A nanobody against a RelE/ParE family toxin

The surface this nanobody covers is mostly helical, a mix of tyrosines, leucines and glutamates with a short stretch of strand alongside. It belongs to a type II toxin-antitoxin system RelE/ParE family toxin from Bacteroidota. All structures and binding changes here are a computer model's predictions, not laboratory observations.

Target sequence: MRNYYFSRKALSDISKIYEYTYLQWSESQADKYYKLLINYCILISKNPHLGKKYDKIIPGLLGYHTKHHIIFYNIINENKIEIIRILGREMDLKNRLKKDNL

Starting nanobody: QVQLQESGGGLVQSGGSLRLSCAASRNIYAFIAIGWYRQAPGNQRELVASITFNGKTNYVDSVKGRFTISRDIAENTVYLQMNSLNPEDTAVYYCKGHIIISNRLYSYWGKGTQVTVSS

A model of the two together, with the target as the first chain:
């Protein structure tokens, strides 16, 4: 059975998304959107090749596009994926992704 | 495991002040948000004030200018300074924290502390 886990940066990303939603909308909306993002992570863990390839940025990187965010991940092995980043669709993706490697 | 514990409630006369404390069993930066809620008899529990891990604060209109939420990282504690109290502030006050552990979002409530404001 394949599982997923958050990198340190992805945990920070989803925490900031929760914070933003909590402050701008409501606790209820923040809880709901968090659950939606987790459901996407579960979907990705079951179907890891659904993401688009981002090899030009980082070899092996995949990105699953949602309405508001892109969930970036790597396939670690048969039983694991790692969620690398969860970034807004209009962010400077190249800069944000490459910064993590420094 | 994760615990939140309120203290500082009590009986105070109208116009008085109280300082509530919410002590956390984990580093308070681990919580995405910690909020104070209150529940008067017969009412629903309502948000009063909140503070996020980045230090951003929010208040409901009925307490703005009278209540201040703050935190002390060294003590792992969030405070609610309540000034200019009136009888309508009488309620049980709860803290609630939101934290991600092992890829899951958890919410934890404290047990509550009674605040009673007399005329």
């Amino acid at each position: 059975m394949r599982n997923y886990y958050f990198s340190r940066k992805a945990l920070s990303d989803i925490s900031k998304i929760y914070e933003y939603t909590y402050l701008q909308w409501s606790e209820s909306q923040a809880d709901k959107y968090y659950k939606l993002l987790i459901n996407y992570c579960i979907l990705i863990s079951k179907n890891p090749h659904l993401g688009k390839k981002y090899d030009k940025i980082i070899p092996g990187l995949l990105g699953y596009h949602t309405k508001h965010h892109i969930i970036f991940y790597n396939i670690i092995n048969e039983n694991k994926i790692e969620i690398i980043r969860i970034l807004g669709r209009e962010m400077d993706l190249k800069n944000r992704l490459k910064k993590d490697n420094l | 495991q994760v615990q939140l514990q309120e203290s500082g409630g009590g009986l105070v006369q109208s116009g008085g002040s109280l300082r509530l404390s919410c002590a956390a069993s984990r580093n308070i930066y681990a919580f995405i948000a910690i909020g104070w809620y209150r529940q008067a008899p017969g009412n629903q529990r309502e948000l009063v004030a909140s503070i996020t891990f980045n230090g951003k604060t929010n208040y409901v209109d009925s307490v703005k200018g009278r209540f201040t939420i703050s935190r002390d990282i060294a003590e792992n504690t969030v405070y609610l300074q309540m000034n200019s109290l009136n009888p309508e502030d009488t309620a049980v006050y709860y803290c609630k924290g939101h934290i991600i552990i092992s890829n899951r979002l958890y919410s934890y409530w404290g047990k509550g502390t009674q605040v009673t404001v007399s005329s």

Residues are numbered sequentially along each chain, not by an antibody scheme. Every mutation is in the nanobody, whose binding loops are CDR1, CDR2 and CDR3. Each trial is compared with the current lead, initially the starting design, and its mutations are kept only if it scores higher.

1. Problem: What does H98→M do in CDR3? Solution: It is predicted to be severely damaging. The histidine packs against the target's Y18 and E27 and hydrogen-bonds to both, whereas the methionine variant has no reliable binding pose. Methionine cannot donate a side-chain hydrogen bond, which may leave the glutamate's charge poorly satisfied.

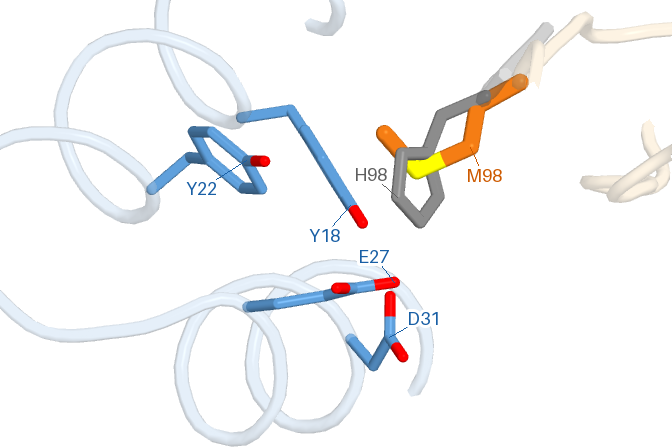
H98→M near the target's Y18, Y22, E27 and D31, with the old side chain gray, the new one orange and target residues blue. The close-ups each come from a single predicted structure, whose polar contacts are dashed; the text counts only contacts that most of the models share.

2. Problem: How does K96→Y, at the base of CDR3, fare? Solution: The variant scores far below the current lead. The lysine lies against the target's E27 and forms a salt bridge with it. With tyrosine, the model cannot place the nanobody confidently. A broad, rigid ring may not fit where a slender chain does.

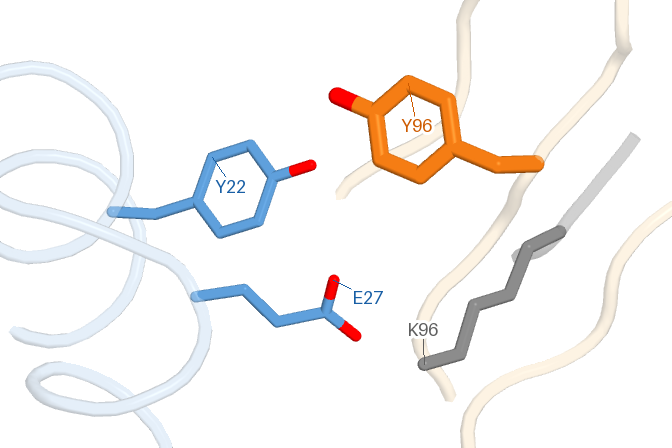
K96→Y with the target's Y22 and E27.

3. Problem: What happens with I32→T/S50→T, in CDR1 and CDR2? Solution: This design is expected to be a much weaker binder. I32 originally rests on the target's S15, Y18 and E19, and S50 on its Y22, but the variant finds no convincing pose. Lost hydrophobic surface at 32 or crowding from the extra methyl at 50 could be responsible.

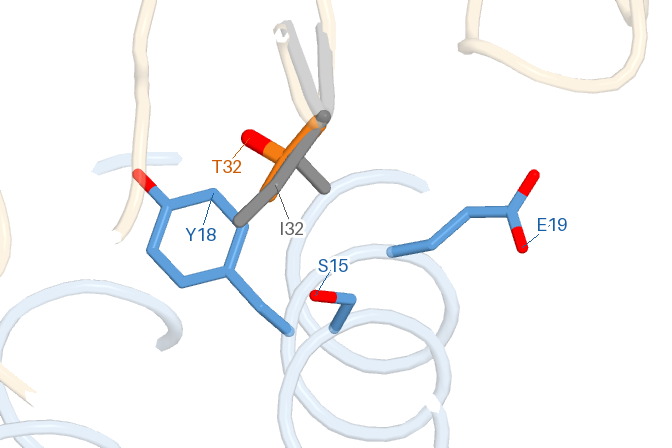
I32→T with the target's S15, Y18 and E19, the variant overlaid on the earlier design's pose.

4. Problem: What is the effect of N58→K/R104→L, in CDR2 and CDR3? Solution: The pair is predicted to be advantageous and becomes the current lead. N58 only grazes the target's L23, while the longer lysine packs against it and hydrogen-bonds to the backbone of Y22. Nanobody S50 also gains a hydrogen bond to Y22, though I32 leaves the target's E19. Position 104 just brushes the target's Y34 either way. Lysine's reach is a plausible explanation, but neither mutation is tested alone.

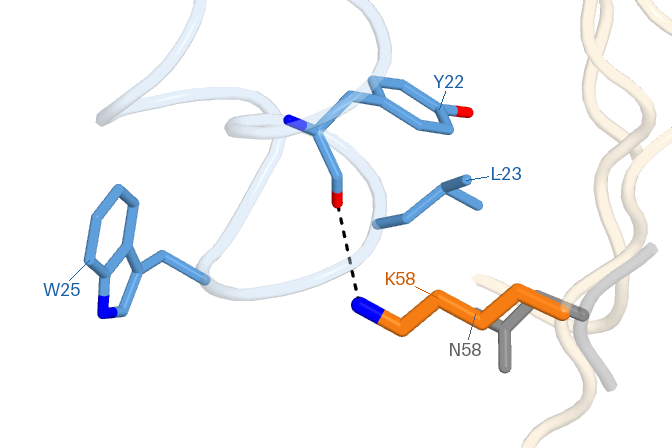
N58→K with the target's Y22, L23 and W25.

5. Problem: Does L104→I change anything in CDR3? Solution: It is predicted to be tolerated, with no real gain, so leucine stays. Both isomers make only glancing contact with the target's Y34, although nanobody I32 regains its contact with E19. Side-chain branching probably matters little this far toward the edge of the interface.

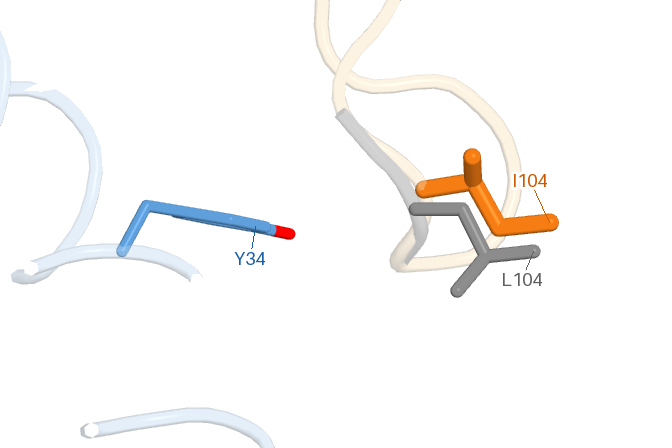
L104→I with the target's Y34.

6. Problem: What follows from K96→G in CDR3? Solution: The variant scores about level with the current lead, which keeps its lysine. Glycine gives up the salt bridge to the target's E27, and nanobody H98 loses its hydrogen bond to Y18. Meanwhile, framework Y37 bonds to the target's Y22 and I32 touches E19. The salt bridge appears dispensable, suggesting that tyrosine's trouble here is bulk more than lost charge.

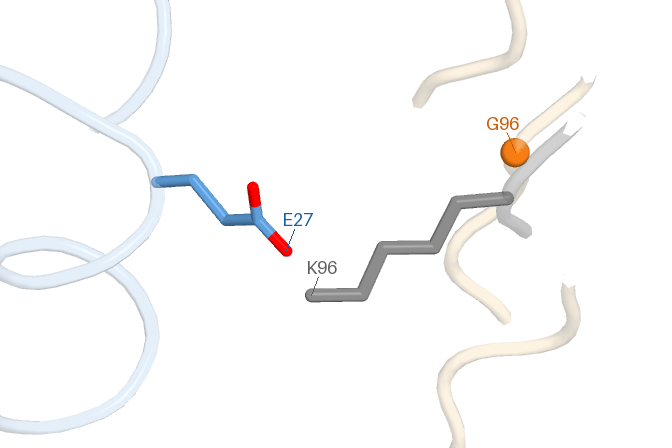
K96→G with the target's E27.

7. Problem: How does the nanobody respond to A33→G/F53→M, in CDR1 and CDR2? Solution: The pair is expected to reduce affinity sharply. Beforehand, A33 sits against the target's Y22 and F53 covers its S15, K16 and E19. Afterward, no dependable pose emerges. Glycine removes a methyl and may loosen CDR1, while methionine replaces a flat ring with a flexible chain. Either could contribute.

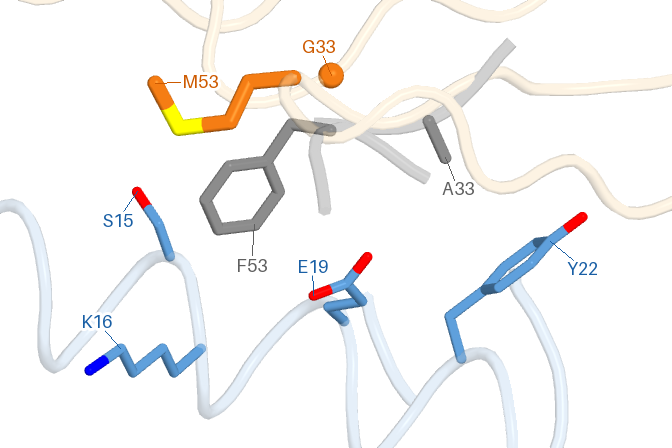
A33→G/F53→M with the target's S15, K16, E19 and Y22.

8. Problem: What does L105→F bring to CDR3? Solution: The variant is predicted to bind more weakly. Leucine nestles among the target's Y18, D31 and Y34, whereas phenylalanine touches just the tyrosines. An aromatic ring might seem a natural partner for them, but its larger, flatter shape may suit this space less well.

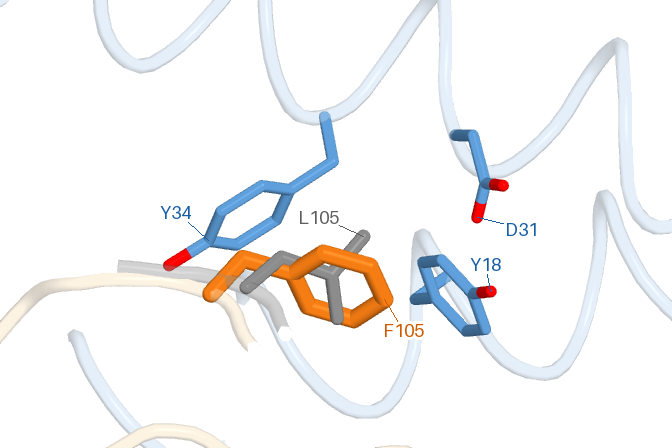
L105→F with the target's Y18, D31 and Y34.

9. Problem: Where does F53→L/N54→G leave CDR2? Solution: Predicted binding is essentially unchanged, and the current lead stands. F53's packing on the target's S15, K16 and E19 disappears, as do N54's side-chain contacts with E19 and nanobody K58's contact with L23. However, both new residues hydrogen-bond to E19 through their backbones. Main-chain NH groups are good partners for a carboxylate and may make up the difference.

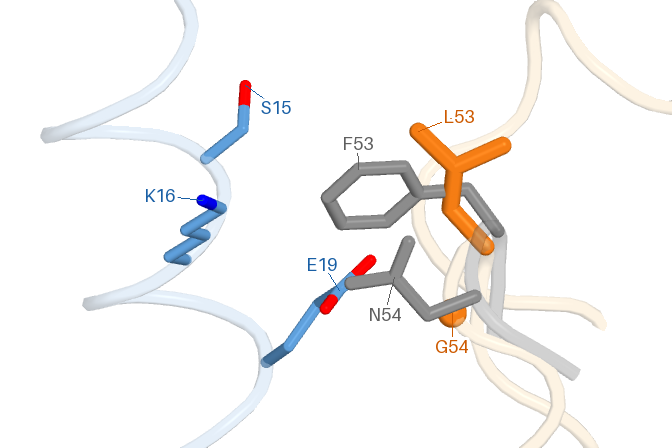
F53→L/N54→G with the target's S15, K16 and E19.

10. Problem: What comes of N103→G in CDR3? Solution: It is predicted to be neutral and is not carried forward. Glycine loses asparagine's contact with the target's F6 but keeps the backbone hydrogen bond to Y34, while nanobody I32 picks up E19. The main chain seems to do the useful work at this position.

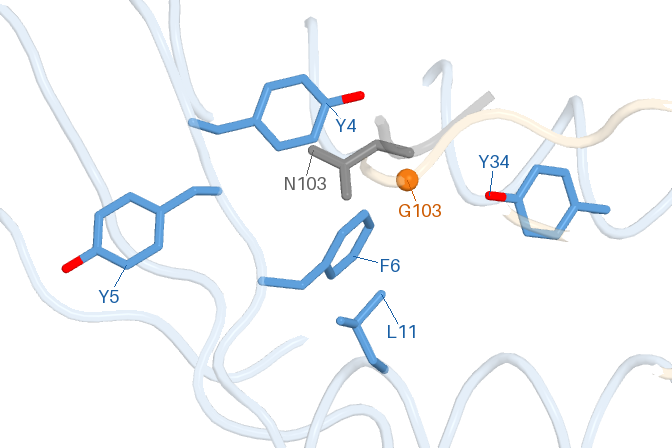
N103→G with the target's Y4, Y5, F6, L11 and Y34.

11. Problem: How does I101→D/S102→G affect the tip of CDR3? Solution: This variant is expected to be a stronger binder and takes over as the current lead. Neither old residue holds a steady contact. Now both backbones hydrogen-bond to the target's Y34, and G102's also bonds to Y4. Nanobody I100 gains packing on the target's S15 and Y18, and N103 exchanges F6 for R2, while H98 loses its bond to Y18. Aspartate and glycine both suit tight turns, so together they may let the loop settle closer.

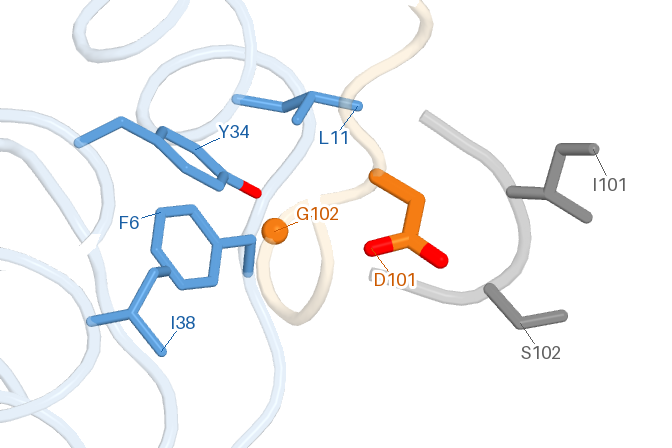
I101→D/S102→G with the target's F6, L11, Y34 and I38, the old nanobody overlaid on the new pose.

12. Problem: What does H98→T do in CDR3? Solution: It is expected to enhance affinity, and it joins the current lead. Threonine preserves the hydrogen bond to the target's E27 without histidine's packing there, and nanobody K58 gains contact with Y22. Taken with the methionine result, this suggests that position 98 needs a donor for E27 and that a compact one fits better.

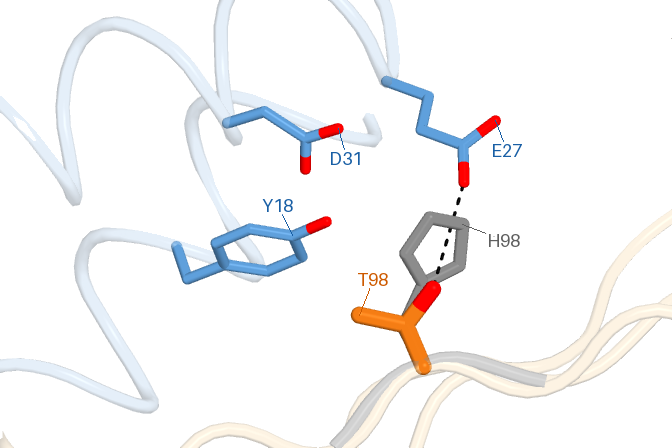
H98→T with the target's Y18, E27 and D31.

13. Problem: How does T57→M/G102→L, in CDR2 and CDR3, compare? Solution: It scores below the current lead. Position 57 stays at the fringe of the target's L23, but L102 lacks glycine's backbone bonds to Y4 and Y34. Nanobody D101 and L104 lose their backbone bonds to Y34 too, and I100 leaves Y18, although N103 reaches the target's F6 and L105 its Y18. Leucine may disfavor the turn that glycine allows, though an effect of methionine cannot be excluded.

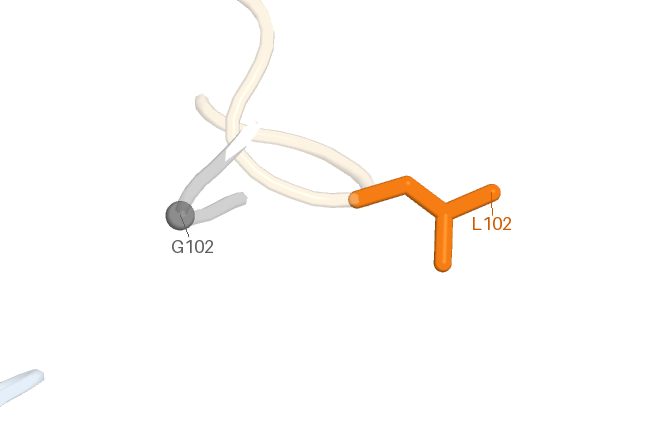
G102→L, the old nanobody overlaid on the new pose, with no target residue near enough to draw.

14. Problem: What results from T52→W/K58→Y in CDR2? Solution: The design is predicted to bind far more weakly. Tryptophan lies on the target's Y18, E19 and Y22 but loses threonine's hydrogen bond to E19 and contact with L23. Tyrosine retains L23 but gives up lysine's bonds to the backbones of the target's Y22 and W25. Nanobody A33 and S50 also part from Y22, despite new contacts from Y37, N103 and L105. The rings probably disrupt a close fit, though their separate effects are unknown.

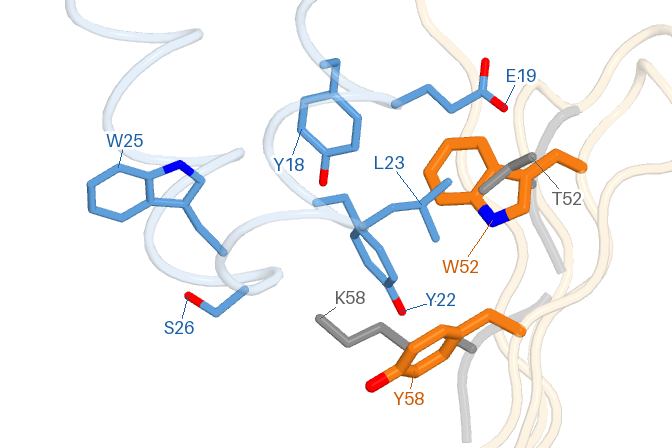
T52→W/K58→Y with the target's Y18, E19, Y22, L23, W25 and S26.

15. Problem: Does N54→S make a difference in CDR2? Solution: The variant scores about the same, so asparagine remains. Serine packs less against the target's E19 but still hydrogen-bonds to it. As with the earlier glycine variant, supplying that bond seems to matter more than which residue supplies it.

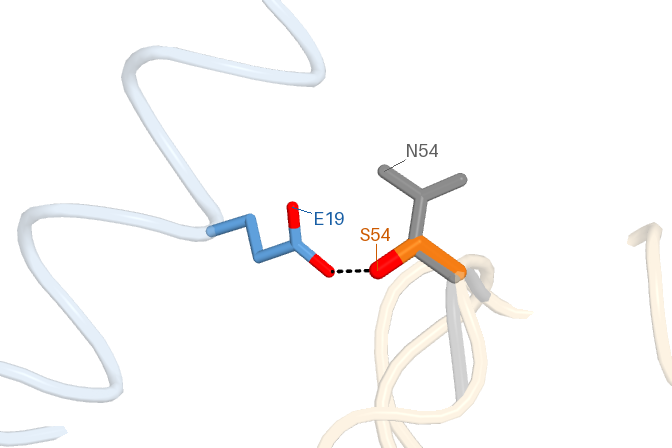
N54→S with the target's E19.

16. Problem: What about T57→D/N103→V, in CDR2 and CDR3? Solution: The pair is predicted to be tolerated without benefit and is set aside. Position 57 still hardly meets the target's L23. Valine trades asparagine's hydrogen bond to the target's Y4 for packing on R2, keeping the backbone bond to Y34. Nanobody K58 loses its contacts with L23 and W25. Both mutated positions appear permissive, perhaps because neither side chain is central to the fit.

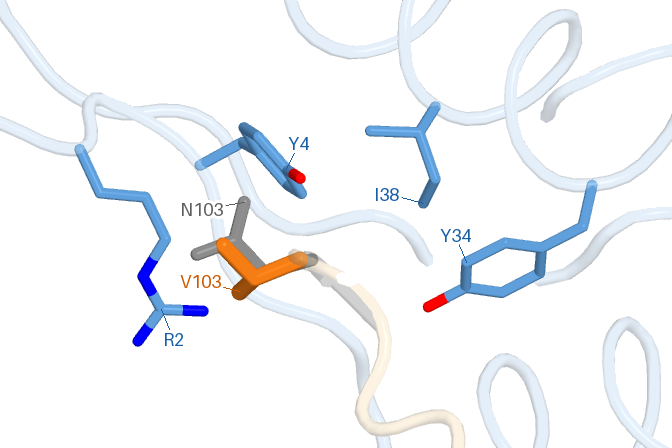
N103→V with the target's R2, Y4, Y34 and I38.

17. Problem: How does L105→F fare now that CDR3 has changed? Solution: It is again expected to reduce affinity, and leucine is retained. This time phenylalanine keeps the target's D31 and Y34 and adds Y18, but nanobody D101 loses its backbone bond to Y34 and K58 leaves L23. No lost contact is common to both attempts, so poor shape fit remains only an inference.

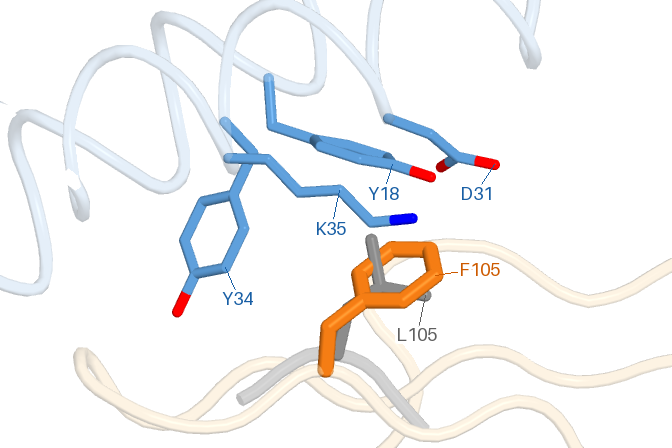
L105→F with the target's Y18, D31, Y34 and K35.

The best design overall comes from trial 12 and carries N58→K/H98→T/I101→D/S102→G/R104→L. It scores far above the starting nanobody, and its interface is modelled with confidence.

Final nanobody: QVQLQESGGGLVQSGGSLRLSCAASRNIYAFIAIGWYRQAPGNQRELVASITFNGKTKYVDSVKGRFTISRDIAENTVYLQMNSLNPEDTAVYYCKGTIIDGNLLYSYWGKGTQVTVSS

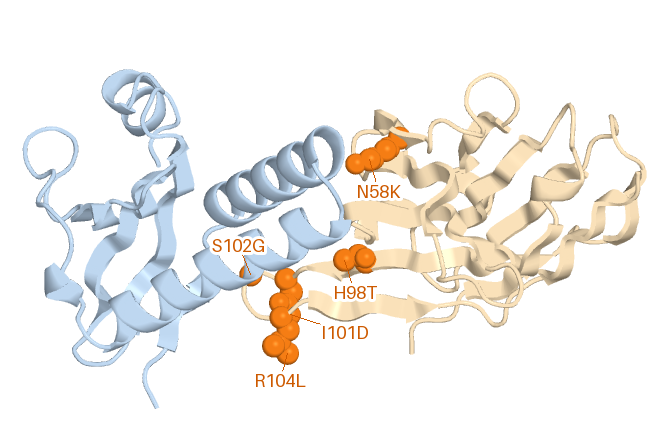
The final complex, with the target pale blue, the nanobody pale orange and side chains that differ from the start as orange spheres.

What does this target want from a binder? The predictions favor hydrogen-bond donors facing its glutamates. The target's E27 is met by nanobody Y37, K96 and T98, with a small polar residue preferred at 98 and the charge at 96 apparently optional. Its E19 is met by T52 and by position 54, where asparagine, serine or a glycine backbone can serve.

Around the target's Y18, Y22 and L23, the modelled fit favors keeping nanobody I32, A33 and S50, with a long lysine at 58 reaching the target's backbone, though the evidence comes from paired mutations. At the target's Y4 and Y34, it favors a CDR3 turn that offers its main chain, with aspartate at 101 and glycine at 102, flanked by the aliphatic I100 and L105. Side chains at 57, 103 and 104 appear to allow more freedom.

The predictions argue against methionine at 98, leucine at 102 alongside methionine at 57, and the pairs I32→T/S50→T and A33→G/F53→M. They also consistently disfavor new aromatic rings, whether at 96, at 105, or at 52 and 58 together.